Biochemist: The target is a DUF559 domain-containing protein from Bacillota.

Its sequence is: MRVEPSITAAQKKLAQGLREKKIPFQENQTVAGWEVDILIPSGYLAVEIDGFYHLSTAQQLKDEEKTAQLTAAGYHVLRFTNTEIHEDCAACVELISDLLEKYKTRVKEAQKTDPAGDDWREDLRKLRERLEGEKGEA

The starting minibinder is: MSEEELERIIEQRRIHLLVLFEEAFDADRDGDEKRRRRYIRHLERMAKTFKKMGGPFEELDKILEEFLKAVKKQ

Predicted starting complex, target first:
Amino acid sequence: MRVEPSITAAQKKLAQGLREKKIPFQENQTVAGWEVDILIPSGYLAVEIDGFYHLSTAQQLKDEEKTAQLTAAGYHVLRFTNTEIHEDCAACVELISDLLEKYKTRVKEAQKTDPAGDDWREDLRKLRERLEGEKGEA
Amino acid sequence: MSEEELERIIEQRRIHLLVLFEEAFDADRDGDEKRRRRYIRHLERMAKTFKKMGGPFEELDKILEEFLKAVKKQ
């Protein structure tokens, strides 16, 4: 007696986890002409839950177009499979929560810095150095 | 789309990239290979999208590709 998890069940589970973390979200909202499963405006996240349907080439192109248009609207498209949510919903919620926390911190830092200052290349350099330092120990 | 709106959108994507870079670094440092691969998969999808979009997203794609090379080399 095996029952495959539905996308609706996975979405309900993820939504419940987001509520428990007090993360404001919207469900089934249209952005740029595309319906988004879970939208988290405070962090510009568009969360999509992938079912087990295998995509034809035409459906793959439409999925890529959806992702491109959501990206152009300023949203990061975050995808979880149905299975990931059912196996460990808490981990999915924690990933979302961590991204939101760090995003909010970065937005505050950016608001203090003149956008014309353009420090993101410096931020990337620092991140690259951090990776090299942690691996090499100098 | 106005020039100001486009600049705001690019800035939002830059902030998202920096957060994802940090999360990938933290996952790598912590030895959390499952979380590290998840973040890298998301970054790879972003790179594919930026490359397809072109234009103002080309610079973001270049930055993202440099980061992915660094993280994958470890």

Structural biologist: All structures and outcomes here are computed rather than measured, so real binding may differ.

Biochemist: Is the binder variant with E22W and Q74F a weaker or stronger partner for the target?

Structural biologist: Weaker, by prediction, so the starting design remains the current lead. Binder E22, on helix 1, forms a salt bridge with target R106 and rests against L127, while the binder's terminal Q74 has no stable contact. The variant cannot be placed reliably on the target. Losing the charge pair is a plausible cause, but the two mutations aren't separated.

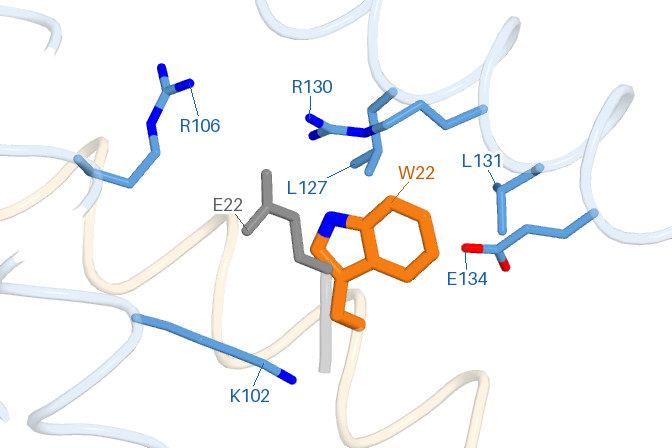
Binder mutation E22W, with the old side chain gray, the new one orange, and target residues including R106 and L127 blue. Only one of the repeated predictions is pictured each time, with dashes for its possible hydrogen bonds; some don't hold up in repeat predictions, and the text doesn't count them.

Biochemist: Hypothetically, would R14Q make this binder worse or better at binding?

Structural biologist: Neither, as modelled, and it isn't kept. Binder R14, on helix 1, lies against target W120. Glutamine preserves that contact and adds a hydrogen bond to the tryptophan, without evident benefit.

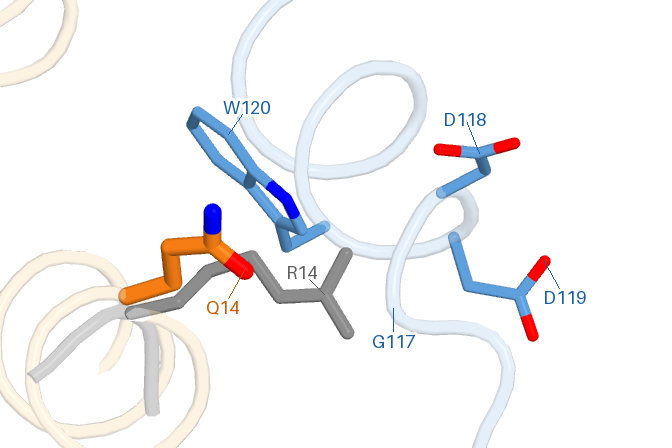
Binder mutation R14Q with target D118, D119 and W120.

Biochemist: Does the variant with R13Y and E66I hold on more tightly?

Structural biologist: Seemingly not; its predicted grip stays similar, so the current lead stands. On helix 1, tyrosine keeps the arginine's contacts with target T71, H76 and the Y75 backbone, adding a hydrogen bond to T71 and contact with G74. On helix 3, binder E66 has no regular partner, and isoleucine only grazes target R128.

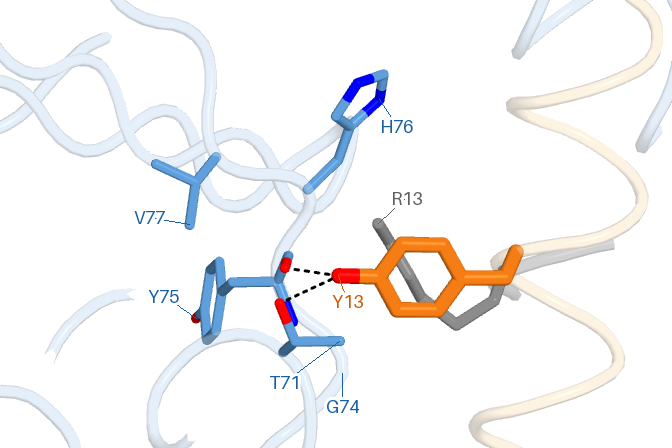
Binder mutation R13Y with target T71, G74, Y75 and H76.

Biochemist: Does L20F with E59Q enhance binding?

Structural biologist: No, computed binding is essentially unaltered, and neither is retained. Binder L20, on helix 1, meets target L99; phenylalanine preserves that hydrophobic contact and also reaches target H76. On helix 3, binder E59 gives up its salt bridge with target R121. A gain and a loss could be cancelling, or both could be unimportant.

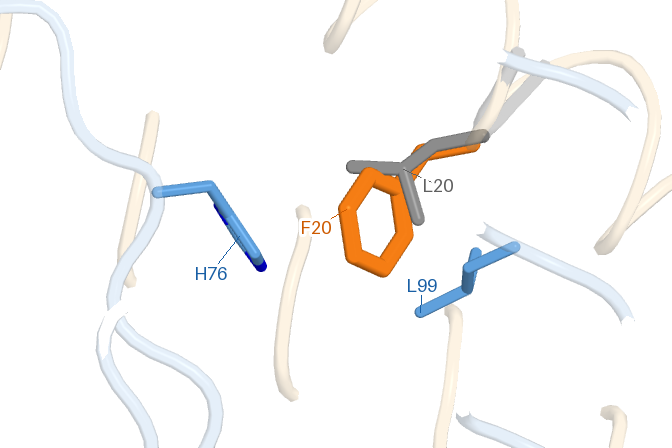
Binder mutation L20F with target H76 and L99.

Biochemist: Is the H16R variant a weaker or stronger partner?

Structural biologist: Weaker, the prediction suggests, so it is dropped. Binder H16, on helix 1, sits among target Y44, H76 and Y103 and hydrogen-bonds to the G43 backbone. With arginine, no dependable arrangement of the complex emerges. I infer that a long, charged side chain suits this aromatic pocket poorly.

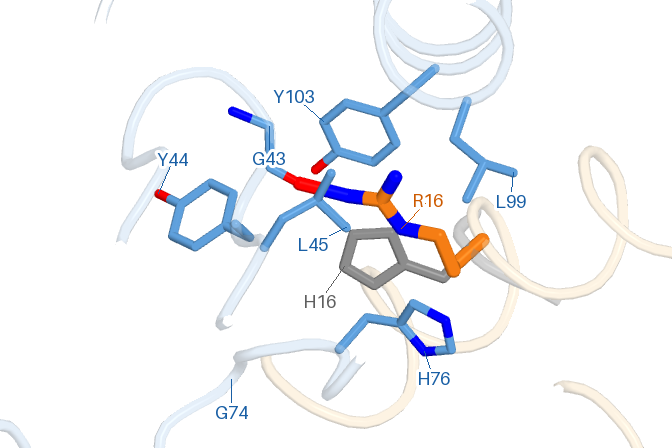
Binder mutation H16R with target G43, Y44, H76 and Y103.

Biochemist: Would F50L, in principle, make binding worse or better?

Structural biologist: Neither is expected, and the current lead keeps F50. On helix 2, phenylalanine and leucine alike only brush target T71, so there seems little at stake in this exchange.

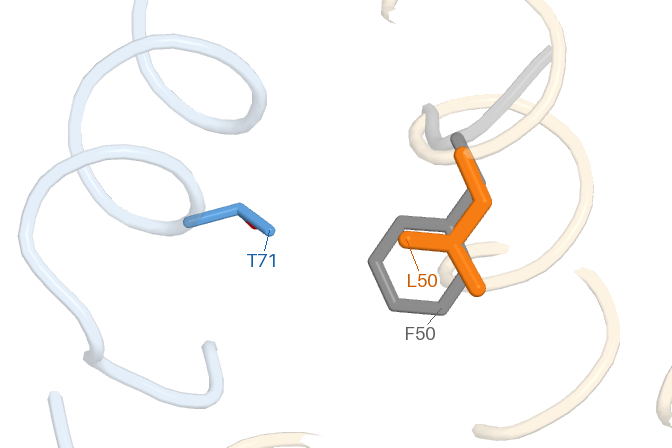
Binder mutation F50L with target T71.

Biochemist: Does the H16L variant grip the target more tightly?

Structural biologist: Apparently not; its modelled hold is similar, and it isn't adopted. Leucine retains contact with target H76 and Y103 but loses Y44 and the hydrogen bond to G43. That suggests a nonpolar side chain can do without the histidine's polar interaction.

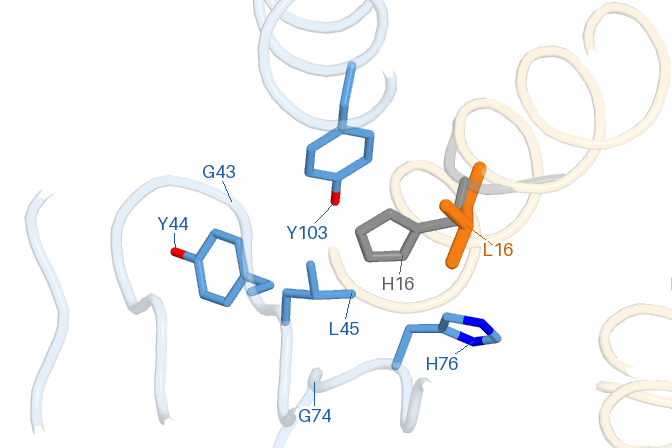
Binder mutation H16L with target G43, Y44, H76 and Y103.

Biochemist: Does combining L20R and E59N enhance binding?

Structural biologist: No, it reduces predicted binding, and both are discarded. The mutations remove the leucine lying against target L99 and the glutamate paired with target R121, and the variant's placement is too uncertain to read new contacts. Putting a charge against a hydrophobic surface is my main suspect, though neither mutation is tested alone.

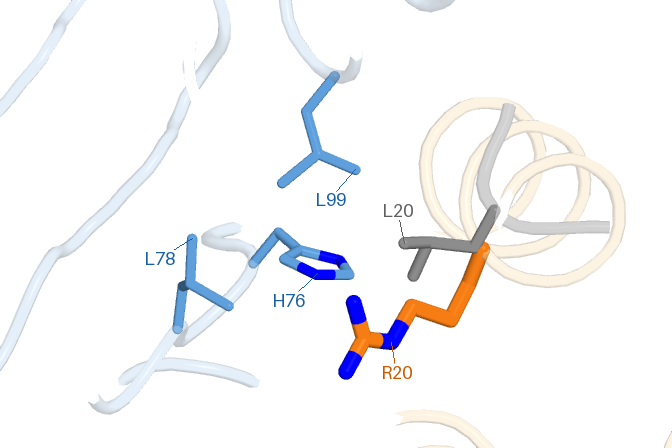
Binder mutation L20R with target H76, L78 and L99.

Biochemist: Does H16M make a weaker or stronger partner?

Structural biologist: Stronger, by prediction, and this variant becomes the current lead. Methionine contacts target H76 and Y103, giving up the histidine's interactions with target G43 and Y44. Leucine has the same partners without the gain, so contacts alone don't explain it. Perhaps methionine, uncharged and unbranched, adapts more closely to the rings.

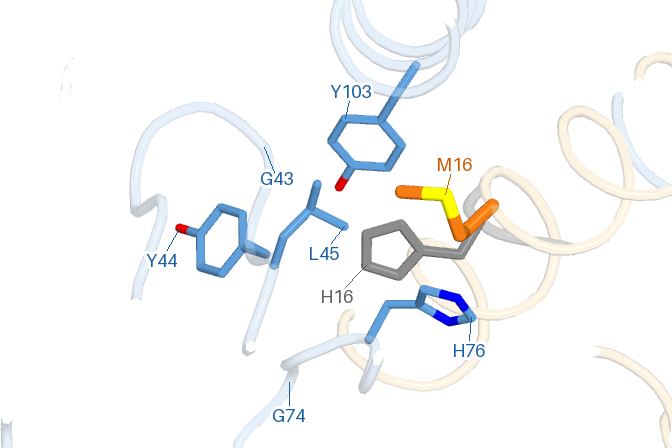
Binder mutation H16M with target G43, Y44, H76 and Y103.

Biochemist: Hypothetically, would adding R13H make that binder worse or better?

Structural biologist: Far better in predicted binding, so it joins H16M in the current lead. Binder R13 lies against target Y75 and H76 and hydrogen-bonds to the G74 and Y75 backbone. Histidine instead settles against target T71 and bonds to its backbone. Meanwhile, binder Q12 takes up a hydrogen bond to the target G74 backbone, and binder R29 pairs with target E134. The compact ring may let helix 1 seat better than the longer arginine or tyrosine does, although tyrosine appears in a different background.

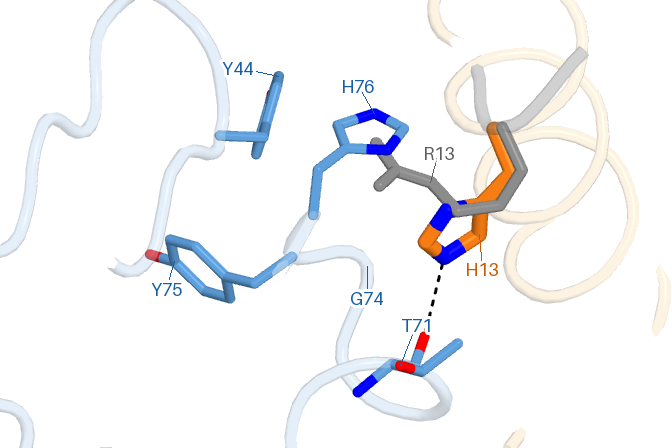
Binder mutation R13H with target T71, G74, Y75 and H76.

Biochemist: Does the variant with Y39L and H42F hold on more tightly?

Structural biologist: Seemingly yes, as modelled, and both mutations enter the current lead. They sit on helix 2. Leucine at 39 keeps the tyrosine's contact with target L95. At 42, histidine meets only target L78, whereas phenylalanine spans L78, R79, F80 and L95. A nonpolar pair plausibly suits this largely hydrophobic patch, but neither mutation can take the credit individually.

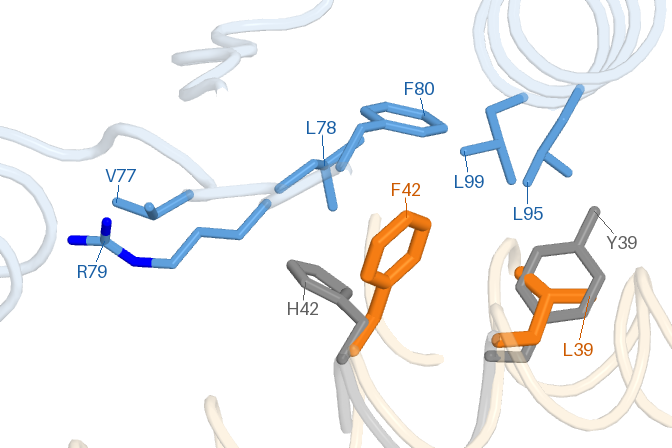
Binder mutations H42F and Y39L with target L78, R79, F80 and L95.

Biochemist: Do E7N and R45E together enhance binding?

Structural biologist: No, predicted binding is about the same, so the current lead stays. Binder position 7, on helix 1, has no lasting target contact either way. Binder R45, on helix 2, forms a salt bridge with target D50 but also presses against the positively charged target R79. Glutamate loses the bridge and hardly reaches that arginine.

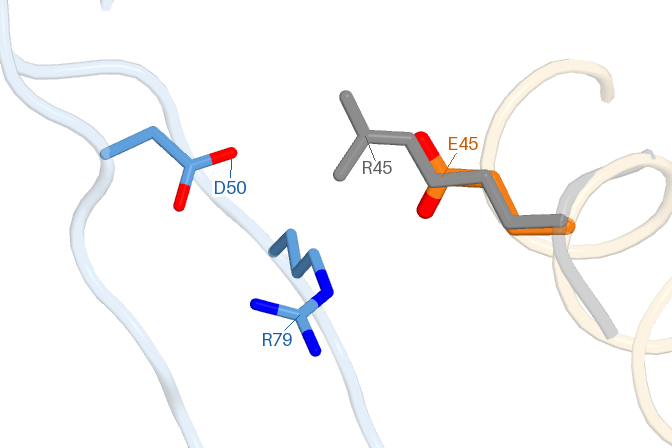
Binder mutation R45E with target D50 and R79.

Biochemist: Is the variant with R45E alone a weaker or stronger partner?

Structural biologist: Apparently neither, in the prediction, and it is set aside. Again the glutamate only skims target R79. Reversing the charge removes both an attraction to target D50 and a repulsion from R79, which may roughly balance.

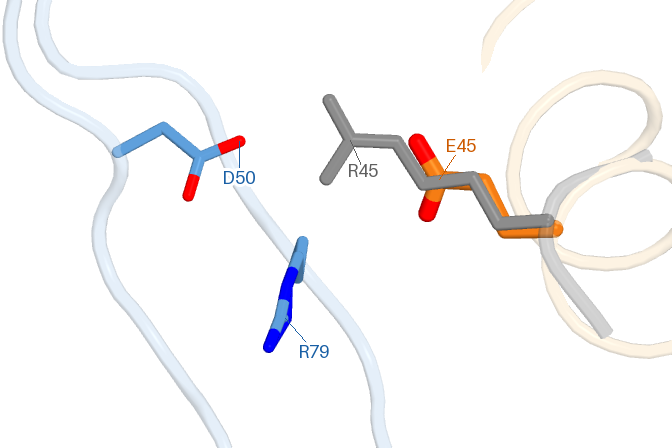
Binder mutation R45E beside target D50 and R79.

Biochemist: Would R8I, hypothetically, make binding worse or better?

Structural biologist: Neither better nor worse, as computed, so binder R8 stays. At this helix 1 position, neither arginine nor isoleucine consistently touches the target, and the added hydrophobic surface seems to go unused.

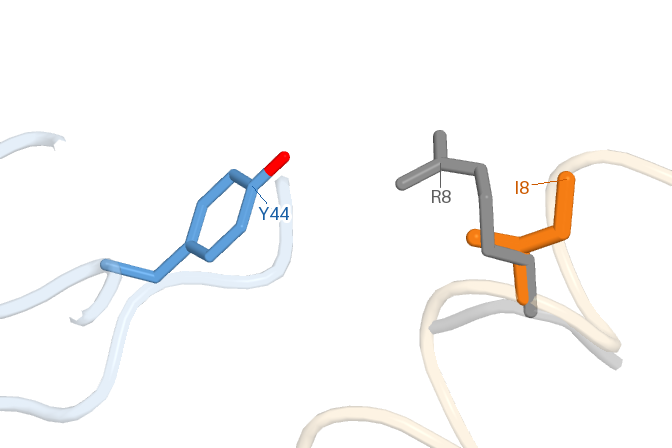
Binder mutation R8I with target Y44.

Biochemist: Does the variant with E11K and I15L take a firmer hold?

Structural biologist: Seemingly not; the expected grip is similar, and neither carries forward. Both lie on helix 1. Binder E11 rests on target P115, while lysine only grazes P115 and A110. At 15, leucine keeps the isoleucine's contacts with target Y103 and V107 and trades R106 for A110, so either hydrophobic shape appears to fit.

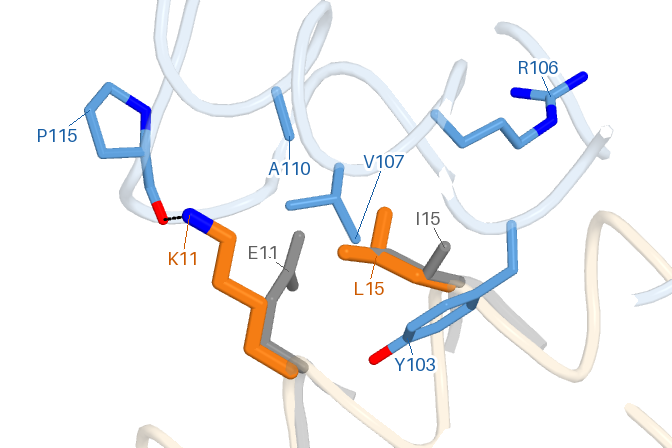
Binder mutations I15L and E11K with target Y103, R106, V107, A110 and P115.

Biochemist: Does the E23L variant enhance binding?

Structural biologist: No, modelled binding is unaltered, as is the current lead. Binder E23, on helix 1, forms a salt bridge with target K102 but sits near the negatively charged target D98. Leucine still touches target L99 and K102 while shedding both the attraction and the repulsion, possibly an even trade.

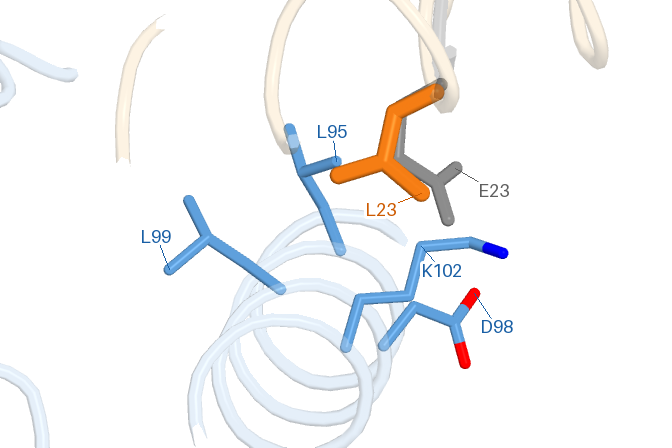
Binder mutation E23L with target D98, L99 and K102.

Biochemist: Does E7N by itself give a weaker or stronger partner?

Structural biologist: Neither, according to the prediction, so it isn't kept. Glutamate and asparagine both lack a stable partner on the target, consistent with this position lying outside the interface.

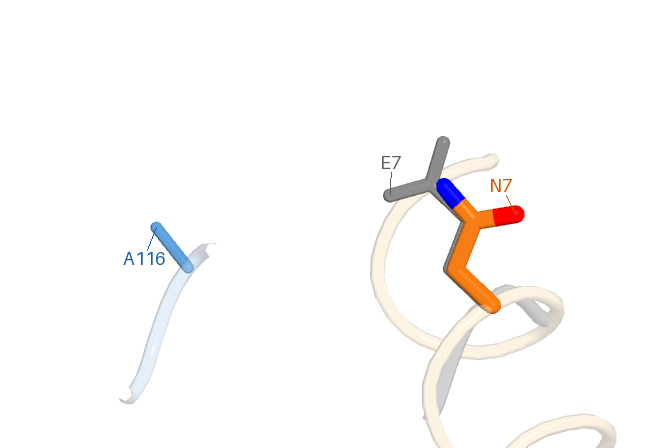
Binder mutation E7N with target A116.

Biochemist: In theory, would V19A make the binder worse or better?

Structural biologist: Neither, in computed binding, and the current lead keeps its valine. Binder V19, on helix 1, touches target L99, K102, Y103 and R106; alanine retains only K102 and Y103. Binder M16 now reaches target L99, which may compensate for the smaller side chain.

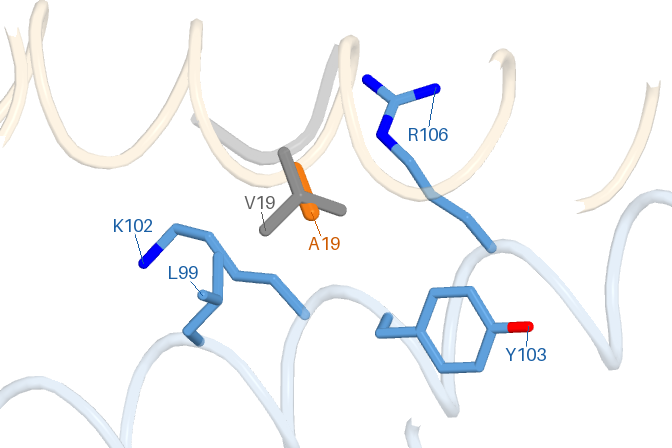
Binder mutation V19A with target L99, K102, Y103 and R106.

Biochemist: Does the D28H variant hold on to the target more tightly?

Structural biologist: Seemingly not; its predicted grip stays similar, and it isn't adopted. Binder D28, on helix 1, makes only glancing contact with target K135, and histidine does likewise with target L131. The position looks peripheral, and new contacts at the binder's C-terminus bring no evident advantage.

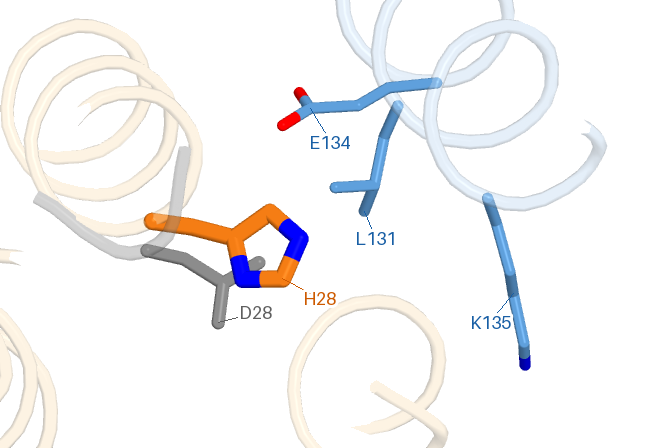
Binder mutation D28H with target L131, E134 and K135.

Biochemist: Which design comes out best overall?

Structural biologist: The one carrying R13H, H16M, Y39L and H42F. It is predicted to bind far better than the starting design, and its interface is modelled with confidence.

Its sequence is: MSEEELERIIEQHRIMLLVLFEEAFDADRDGDEKRRRRLIRFLERMAKTFKKMGGPFEELDKILEEFLKAVKKQ

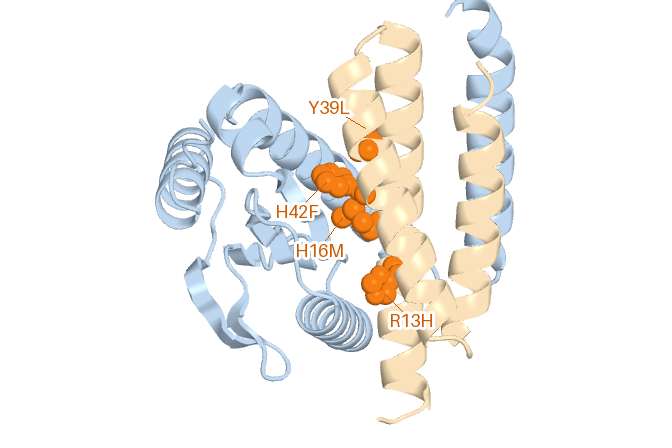
The whole final complex, with the target pale blue, the binder pale orange, and side chains that differ from the start as orange spheres.

Biochemist: So what does this target want from a binder?

Structural biologist: On helix 1, the predictions favor histidine at 13, hydrogen-bonding to target H76 and the T71 backbone, and a flexible, nonpolar methionine at 16, against target H76 and Y103. On helix 2, they favor leucine at 39 together with phenylalanine at 42, covering the patch around target L78, F80 and L95.

Around these, the best design keeps hydrophobic binder residues 15, 19 and 20 along the target helix bearing L99, Y103 and V107. Charge pairs flank them: binder E22 with target R106 and R130, binder D26 with target K102, and binder R38 and R41 with target E84, though none of these pairs is tested in isolation.

The predictions argue against arginine at binder position 16. Less certainly, since each comes with a second mutation, they also disfavor arginine at 20 and tryptophan in place of the acid at 22. The changes at outlying binder positions 7, 8 and 28 offer no expected gain, nor does removing or reversing a charge that faces both signs, as at 23 and 45. What they favor is a well-fitting, largely uncharged side chain where the binder already meets the target.